# One Nanobody, One Helical Target: A Substitution Workshop

The target is the ChlI/MoxR AAA lid domain-containing protein from the TACK group, possibly a single domain of it. The binder is a nanobody, and residues are numbered sequentially along each chain as shown.

Target sequence: MKKYIVEIVNKIRSMKEIRIGPGPRASIWLYKGSRALAFIEGRGYVIPDDVKKIALLAIPHRFKLKPEVDIEPIEIVRKALEEVEVPKL

Starting nanobody: QVQLVESGGGLVQAGGTLKLSCAASGSTSNLKYMAWYRQAPGKQRELVASIILDFMTYYADSVKGRFTISKDNAENTLYLRMNSLKPEDTAVYYCKAVSLRGLRLTYYWGQGTQVTVSS

Predicted complex (target, then binder):
Amino acid sequence: MKKYIVEIVNKIRSMKEIRIGPGPRASIWLYKGSRALAFIEGRGYVIPDDVKKIALLAIPHRFKLKPEVDIEPIEIVRKALEEVEVPKL
Amino acid sequence: QVQLVESGGGLVQAGGTLKLSCAASGSTSNLKYMAWYRQAPGKQRELVASIILDFMTYYADSVKGRFTISKDNAENTLYLRMNSLKPEDTAVYYCKAVSLRGLRLTYYWGQGTQVTVSS
Repeated sequence: MKKYIVEIVNKIRSMKEIRIGPGPRASIWLYKGSRALAFIEGRGYVIPDDVKKIALLAIPHRFKLKPEVDIEPIEIVRKALEEVEVPKL
Repeated sequence: QVQLVESGGGLVQAGGTLKLSCAASGSTSNLKYMAWYRQAPGKQRELVASIILDFMTYYADSVKGRFTISKDNAENTLYLRMNSLKPEDTAVYYCKAVSLRGLRLTYYWGQGTQVTVSS
């Protein structure tokens, strides 16, 4: 999951719509949040859906769009999640 | 559906303390994210603080060390304790909640509560 988390953050940072990309703390939030969600769900391991759920909740606040972009920040996160390869298992 | 009702706003002198409440009602079992936003006249609405999964907190730099977000899960009530209030904290404060079912998000907003800090 660590590689998947980094790929999501890097994907968002690379998107044309982004003026200020997510900072270093965004990966930390994904790590902590996805592990906490797995624990709440009764699991000792993180699955890709845990990471996706936390990204949708936490990451829209962690970047700024260019002024001319008329897209909701959450849709940027959804697009990044669609474009990053989901690890098996 | 979820309804959010804010309360606890008012007029306070600089340096004072207020505690805002946001009571959530309706289908609240899937609320994984709650937050406080504020909007001052002529400014864009801004995130003040958020709480994810009832523990993972975030604070805007302008309020760190002064404001505390918390949630009472038994009452489905979100709180914002605001200490050392400044005139620049004057705004309408809005409660936001996000319901997550699978990967589908639904956003809910309260009507807002006015906070006015006089110098």

Every structure and every binding outcome below is computed by a model; none has been measured at the bench.

## Round 1: L53Q

What happens when Leu53, in the nanobody's CDR2, becomes glutamine, trading a greasy side chain for a polar one of similar size?

Result: The modelled interaction gets much weaker, so the starting design remains the best so far. Leu53 had nestled among four nonpolar target residues, Ala36, Leu37, Ile40 and Ile54. With Gln53 the model no longer settles on a reliable placement, so there are no new contacts to read. A likely reason is that a polar amide is poorly suited to such greasy surroundings.

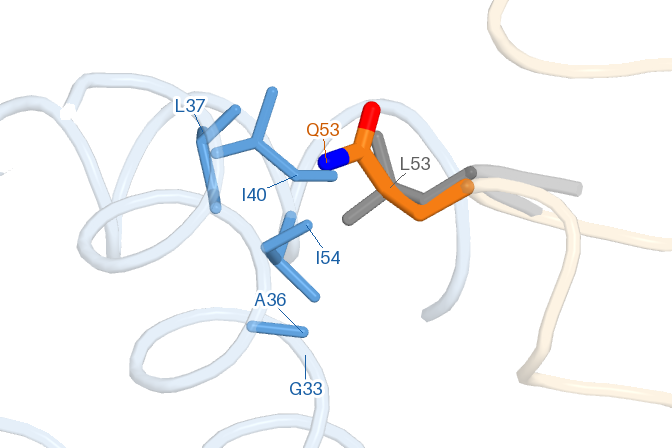
Close-up of L53Q laid onto the earlier design's pose, with the old side chain gray, the new one orange and target residues Gly33, Ala36, Leu37, Ile40 and Ile54 blue. The close-ups each come from a single predicted structure, whose polar contacts are dashed; the text follows the consensus of the predictions, so the two can differ.

## Round 2: G102E

Gly102 sits in CDR3 and has no side chain to speak of. What does a long, negatively charged glutamate do there?

Result: By the model, the nanobody is much less likely to bind, and the substitution is dropped. Gly102 had only a marginal contact with the target's Lys53, and the variant's placement is too uncertain to show what replaces it. Opposite charges might have suggested a benefit near that lysine, yet none appears. The contacts do not explain the loss; the added bulk may be part of it.

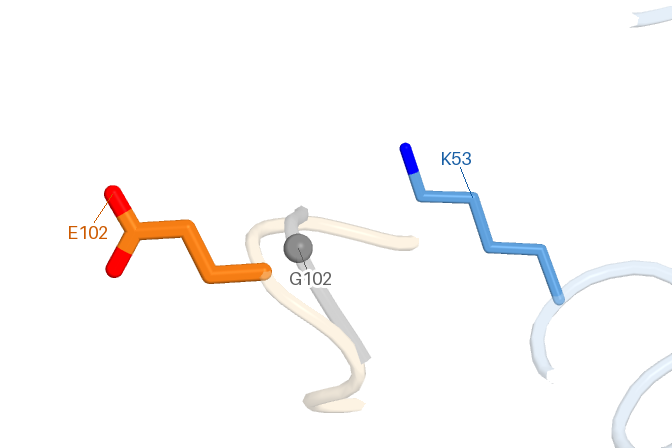
Close-up of G102E, with the target's Lys53 drawn.

## Round 3: Y33Q/K96F/L100E

Three substitutions arrive together: Tyr33 in CDR1 becomes glutamine, while in CDR3 Lys96 becomes phenylalanine and Leu100 becomes glutamate. How does the set fare?

Result: The set is expected to reduce affinity greatly, and the starting design still leads. Tyr33 had rested against the target's Leu57 and His61, with a hydrogen bond to His61. Leu100 had covered Lys53 and Leu57, while Lys96 had no steady partner. None of the three new residues is placed reliably. Losing two nonpolar surfaces beside Leu57 may contribute, but the round cannot say which substitution matters most.

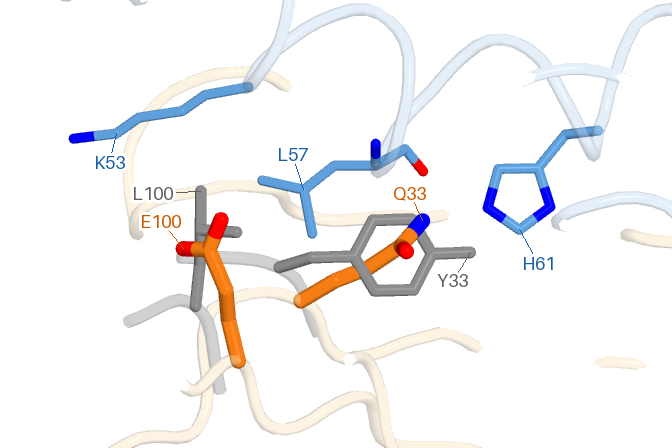
Close-up of Y33Q and L100E, with the target's Lys53, Leu57 and His61 drawn.

## Round 4: L105Y

Can Leu105, near the end of CDR3, be exchanged for the larger, aromatic tyrosine?

Result: The modelled interaction becomes much weaker, and Leu105 is kept. In the best design so far it leans on the target's Leu56. The model finds no dependable arrangement for Tyr105, so its contacts are unknown. The extra size, the added hydroxyl or both may be hard to accommodate here.

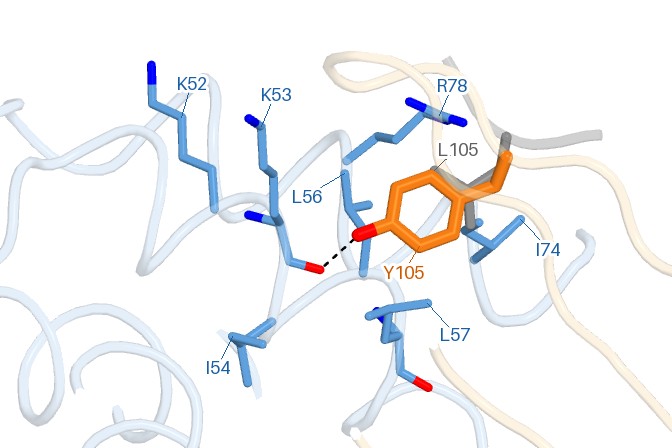
Close-up of L105Y, with target residues Lys52, Lys53, Ile54, Leu56, Leu57, Ile74 and Arg78 drawn.

## Round 5: F55E

Phe55 lies in CDR2. What if its aromatic ring gives way to the negative charge of glutamate?

Result: Binding is much less likely, by the model, and Phe55 stays. The ring had touched the target's Ala36, a small nonpolar residue. Glu55 leaves the complex without a trustworthy placement. An inference that fits is that a charge gains nothing from alanine, whereas a nonpolar group can sit comfortably beside it.

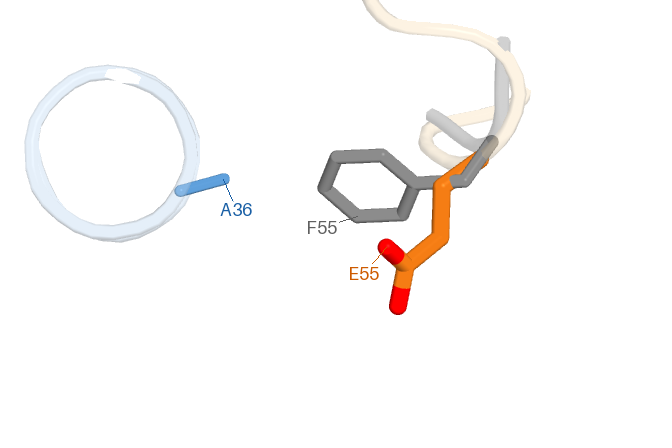
Close-up of F55E, with the target's Ala36 drawn.

## Round 6: K32F/T57P/Y58H

Another group of three: Lys32 in CDR1 becomes phenylalanine, and in CDR2 Thr57 becomes proline and Tyr58 becomes histidine. Does the nanobody accept them together?

Result: The group is expected to cut affinity sharply and is not carried forward. Of the three, only Tyr58 had a substantial contact, against the target's Arg62. The nanobody's Lys32 was just within reach of Leu57, and Thr57 of Trp29. No new contacts can be trusted. Giving up the larger tyrosine ring beside Arg62 may hurt, but the three effects cannot be separated.

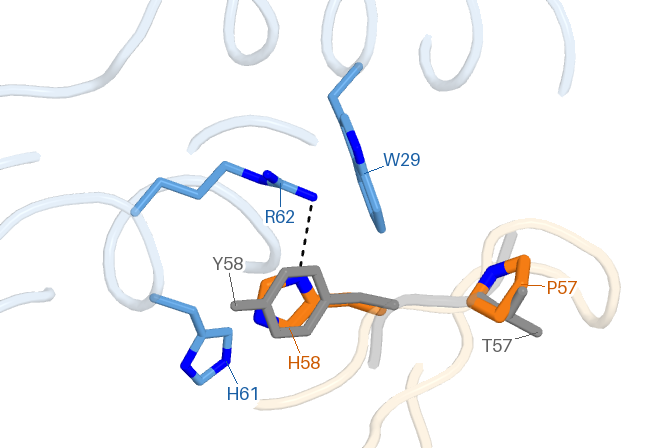
Close-up of Y58H and T57P, with the target's Trp29, His61 and Arg62 drawn.

## Round 7: L103Q

Leu103 is in the middle of CDR3. Would glutamine, similar in size but polar, serve as well?

Result: No; the modelled interaction is much weaker, and the starting design continues as the best so far. Leu103 had lain across the target's Lys52, Lys53 and Leu56. Gln103 has no reliable placement. Leu56 and the carbon-rich stretches of the lysine side chains probably favor a greasy partner over a polar one.

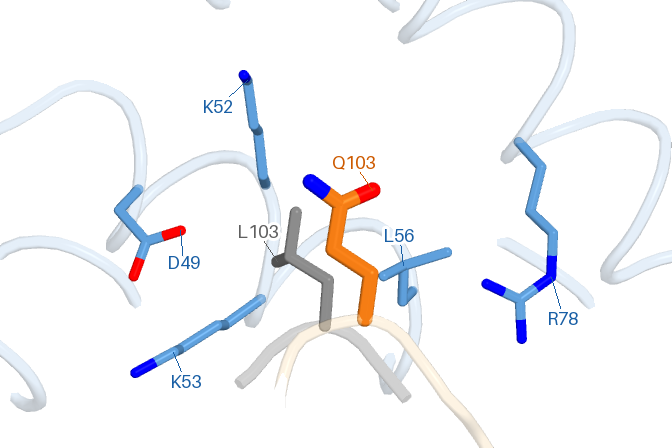
Close-up of L103Q, with target residues Asp49, Lys52, Lys53, Leu56 and Arg78 drawn.

## Round 8: I52L

What does a subtle change do, with Ile52 in CDR2 becoming leucine, equally greasy and equal in size but branched differently?

Result: The modelled interaction gets stronger, and I52L is carried forward into a new best design. Ile52 had met the target's Leu57 and Ala58. Leu52 keeps Leu57, gives up Ala58, and reaches Trp29 and Ile54. Elsewhere, the nanobody's Lys32 now settles against Leu57. The broader nonpolar contact is a plausible source of the gain.

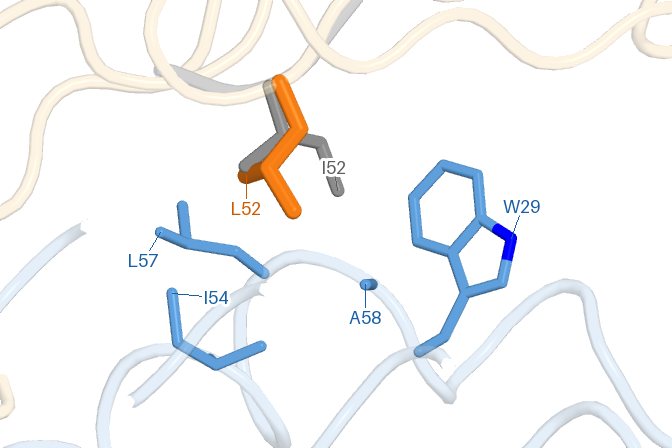
Close-up of I52L, with the target's Trp29, Ile54, Leu57 and Ala58 drawn.

## Round 9: L53F

Position 53 returns, now beside Leu52. Can phenylalanine, still greasy but larger and aromatic, replace Leu53?

Result: The model makes binding much less likely, and Leu53 is retained. Phe53 touches the same target residues as before: Ala36, Leu37, Ile40 and Ile54. The losses are elsewhere. The nanobody's Lys32 and Leu52 both come away from Leu57, and the backbone of Leu103 loses its hydrogen bond to Arg78. A new salt bridge between the nanobody's Asp61 and the target's Arg25 does not make up for this. The bulkier ring may be disturbing its neighbors.

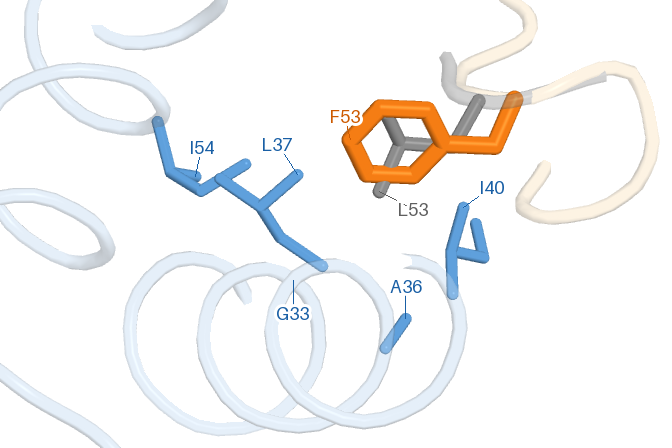
Close-up of L53F, with the target's Gly33, Ala36, Leu37, Ile40 and Ile54 drawn.

## Round 10: Y58D

Tyr58, in CDR2, is tested alone this time. What follows when its ring is replaced by a short, negatively charged aspartate?

Result: This design is more likely to bind, by the model, and Y58D joins I52L in the best design so far. Tyr58 had rested on the target's Trp29 and Arg62. Asp58 still touches Trp29 and now forms a salt bridge with Arg62, although Tyr33 loses its contact with Leu57. Pairing a negative side chain with a positive arginine is the likely benefit.

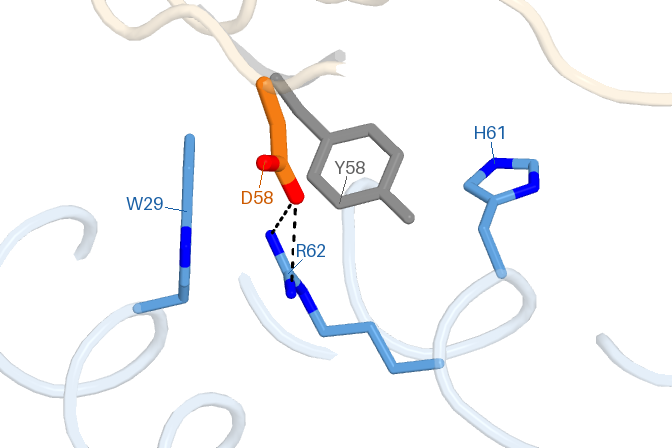
Close-up of Y58D, with the target's Trp29, His61 and Arg62 drawn.

## Round 11: L105W

Does position 105 in CDR3 accept tryptophan, the largest of the aromatic side chains, in place of leucine?

Result: The substitution is expected to reduce affinity greatly, and Leu105 stays. In the current best it contacts Leu56 and Leu57 of the target. Trp105 leaves no arrangement the model can stand behind. As with tyrosine in Round 4, excess size is a reasonable suspect.

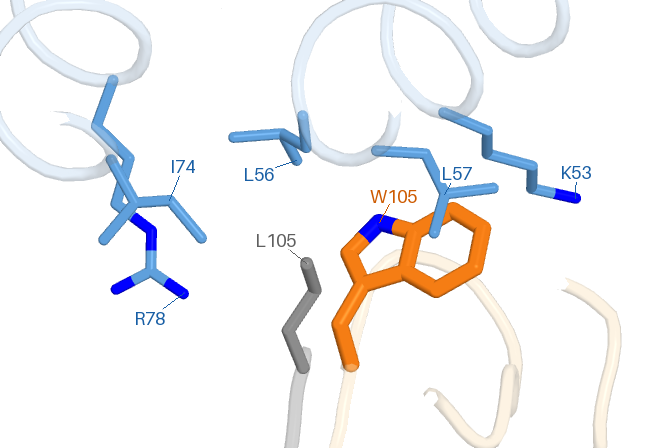
Close-up of L105W, with the target's Lys53, Leu56, Leu57, Ile74 and Arg78 drawn.

## Round 12: N30F

Asn30 is in CDR1. Does swapping this polar residue for a large aromatic phenylalanine change anything?

Result: Hardly; the modelled interaction is about as strong as before, so the best design so far is left unchanged. Neither Asn30 nor Phe30 has a steady contact with the target, which fits the flat outcome. Tyr33 does regain its contact with Leu57, but with no clear predicted benefit.

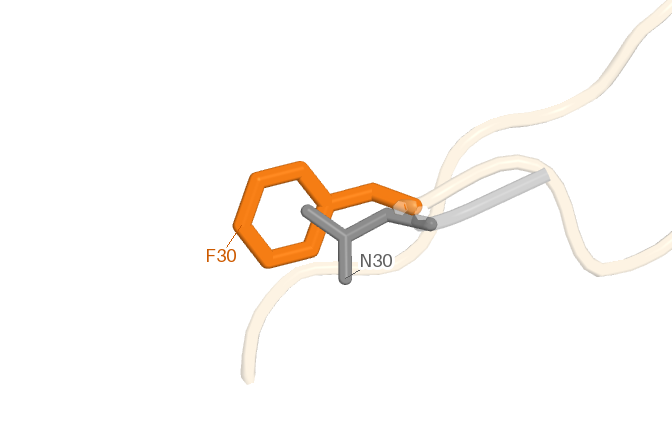
Close-up of N30F, with no target residue close enough to be drawn.

## Round 13: L103D

Two target lysines lie near position 103 in CDR3. Could a negative aspartate do better there than Leu103?

Result: It does much worse in the model, and Leu103 is kept. The leucine had covered Lys52, Lys53 and Leu56, while its backbone made a hydrogen bond to Arg78. Asp103 keeps only a faint contact with Lys53, and no salt bridge appears. The lost nonpolar contact probably outweighs any attraction between opposite charges.

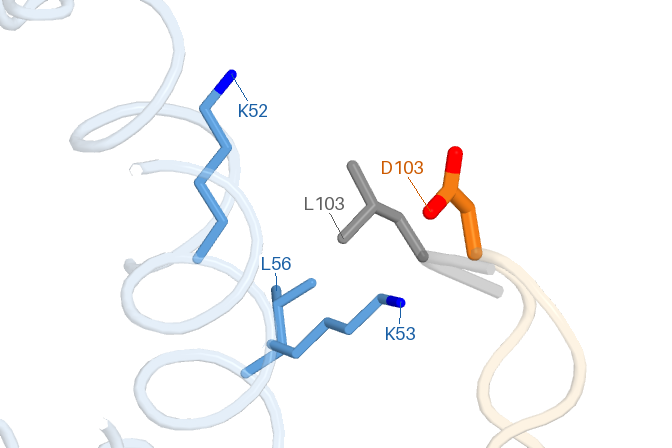
Close-up of L103D, with the target's Lys52, Lys53 and Leu56 drawn.

## Round 14: L100I

Is Leu100, in CDR3, interchangeable with isoleucine, a greasy residue of the same size?

Result: Nearly so: the model predicts essentially unchanged binding, and the best design so far keeps its leucine. Both side chains rest against the target's Lys53 and Leu57. With size, polarity and partners all preserved, an even outcome is unsurprising.

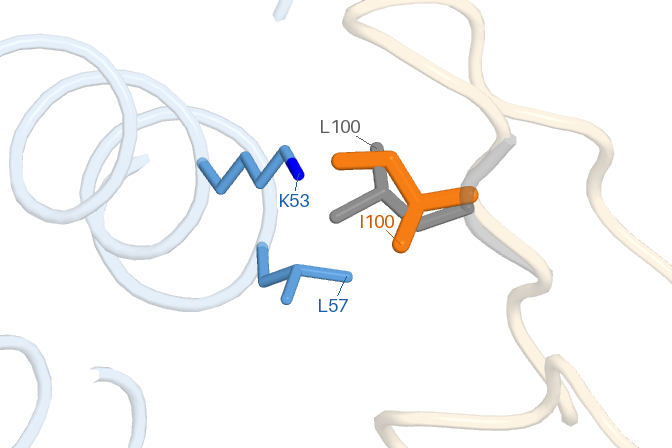
Close-up of L100I, with the target's Lys53 and Leu57 drawn.

## Round 15: L53I

If leucine and isoleucine are so alike, can Leu53 in CDR2 also make the exchange?

Result: Here the modelled interaction gets weaker, though less severely than with glutamine or phenylalanine, and Leu53 remains. Ile53 still meets the target's Ala36 and Ile40 but loses Leu37. The nanobody's Asp58 gains a salt bridge with Arg25, which is not enough to offset the change. The different branching probably fills this greasy site less well.

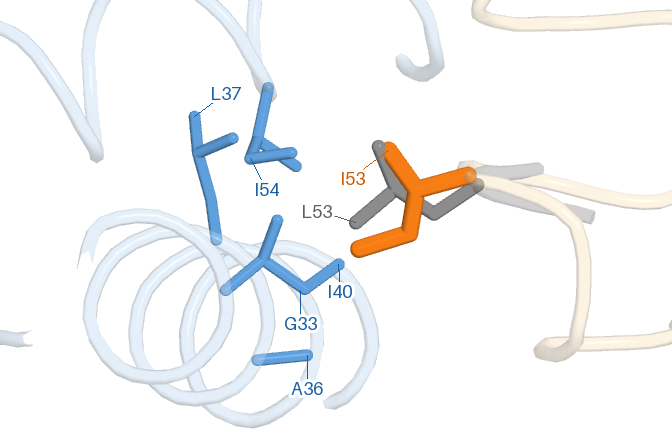
Close-up of L53I, with the target's Gly33, Ala36, Leu37, Ile40 and Ile54 drawn.

## Round 16: F55I/T57P/L105V

Three substitutions are combined: in CDR2, Phe55 becomes isoleucine and Thr57 becomes proline, and in CDR3, Leu105 becomes the smaller valine. What is their joint effect?

Result: Together they are expected to enhance affinity, and all three are carried forward. Ile55 has less contact with the target's Ala36 than Phe55 had, and Pro57, like Thr57, only grazes Trp29. Val105 leaves Leu56 and Leu57 and sits against Ile74 instead. Asp58, unchanged in this round, gains a salt bridge with Arg25. That added charge pairing may help, but Round 15 shows it does not guarantee a better design, and no single substitution can claim the credit.

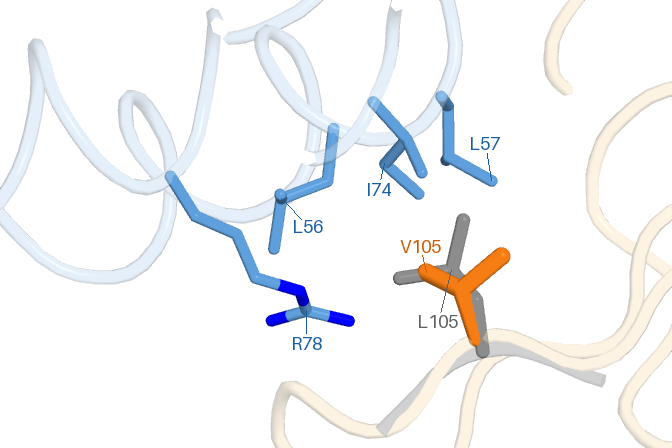
Close-up of L105V, with the target's Leu56, Leu57, Ile74 and Arg78 drawn.

## Round 17: K32W

What if the nanobody's Lys32, in CDR1, loses its positive charge and becomes a broad, aromatic tryptophan?

Result: The design is less likely to bind, by the model, and Lys32 stays. The lysine had lain along the target's Leu57. Trp32 keeps that contact and adds Leu37, so the listed contacts do not explain the setback. More contact is not always a better prediction.

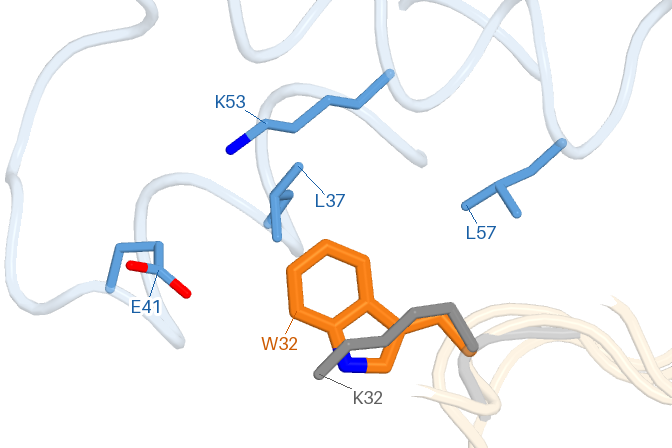
Close-up of K32W, with the target's Leu37, Glu41, Lys53 and Leu57 drawn.

## Round 18: L53W/M56F/V98F

Can three positions take larger aromatic residues at once, with Leu53 becoming tryptophan and Met56 phenylalanine in CDR2, and Val98 phenylalanine in CDR3?

Result: The modelled interaction becomes much weaker, and none of the three is adopted. Leu53 had sat among Ala36, Leu37, Ile40 and Ile54 of the target; Met56 had touched Trp29, Lys32 and Gly33; Val98 had met Leu57. No replacement is placed dependably. Too much added bulk is a fair guess, but the share of each substitution is unknown.

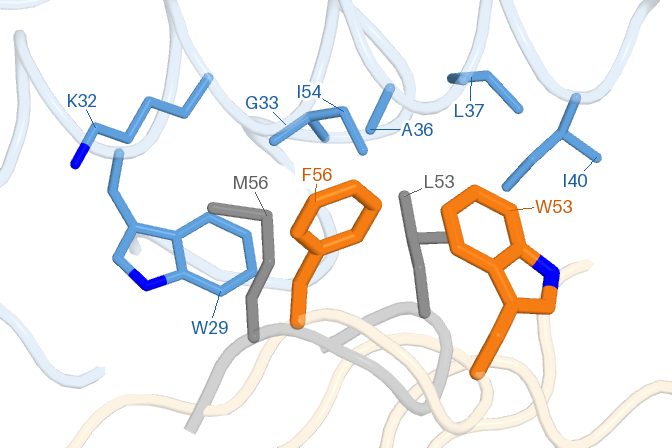
Close-up of L53W and M56F, with the target's Trp29, Lys32, Gly33, Ala36, Leu37, Ile40 and Ile54 drawn.

## Round 19: L103D

Aspartate is tried again at position 103 in CDR3, now in the design carrying the Round 16 substitutions. Does the new setting change the answer?

Result: The modelled interaction is again weaker, though the drop is smaller than in Round 13, and Leu103 stays. Asp103 keeps the backbone hydrogen bond to Arg78, but the side chain's contacts with Lys52, Lys53 and Leu56 disappear. Leu52 also comes away from Trp29. The nanobody's Lys64 no longer sits near the like-charged Arg25, a small relief that does not rescue the design. Lost greasy contact again seems the likeliest cause.

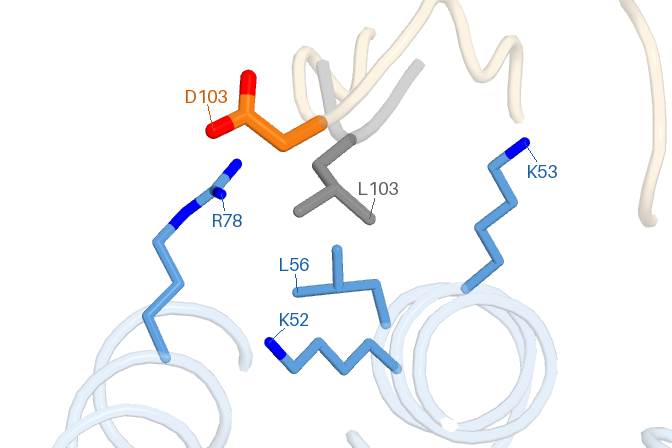
Close-up of L103D, with the target's Lys52, Lys53, Leu56 and Arg78 drawn.

## The design that leads at the end

The overall best is the design from Round 16. It carries I52L, F55I, T57P, Y58D and L105V, and the model rates it much more likely to bind than the starting nanobody.

Final nanobody: QVQLVESGGGLVQAGGTLKLSCAASGSTSNLKYMAWYRQAPGKQRELVASILLDIMPDYADSVKGRFTISKDNAENTLYLRMNSLKPEDTAVYYCKAVSLRGLRVTYYWGQGTQVTVSS

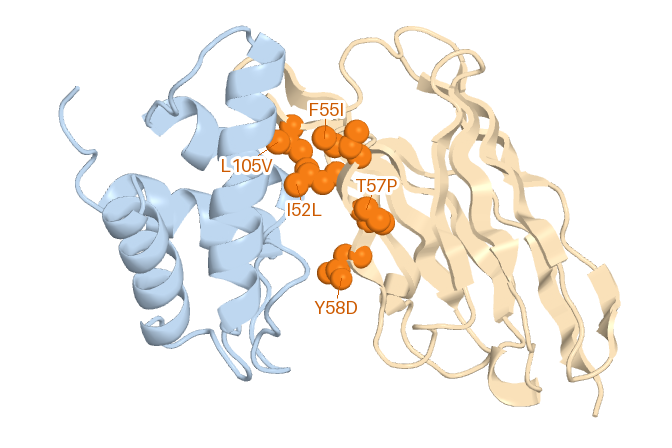
The whole final complex, target pale blue and nanobody pale orange, with the side chains that differ from the start as orange spheres.

## What this target wants from a binder

The predictions favor a greasy core from CDR2. Leucine is the best residue tried at position 53, among the target's Ala36, Leu37, Ile40 and Ile54: isoleucine is weaker, and glutamine and phenylalanine much weaker. At position 52, leucine is preferred to isoleucine, with contacts to Trp29, Ile54 and Leu57.

CDR3 adds a second nonpolar patch. Leucine at position 103 suits Lys52, Lys53 and Leu56 better than glutamine or aspartate, even with lysines nearby. Position 100 accepts leucine or isoleucine against Lys53 and Leu57. At position 105, tyrosine and tryptophan look best avoided; valine beside Ile74 belongs to a favored combination, though its own share is unproven.

Charge is predicted to help where it meets an arginine. Aspartate at position 58 is favored over tyrosine and, in the final model, pairs with both Arg25 and Arg62. In CDR1, lysine at position 32 is preferred to tryptophan, while position 30 seems to matter little.

Some advice stays tentative. Glutamate is disfavored at positions 55 and 102, but isoleucine at 55 was tested only in company. Proline at 57 appears in both a losing and a winning set, so its own effect is open. Tyr33, Met56 and Val98 make contacts worth keeping, but they were changed only alongside other residues. Overall, the predictions favor closely fitted, medium-sized nonpolar side chains on the greasy surface and a negative charge near the arginines, and they advise against polar groups or oversized rings in the core.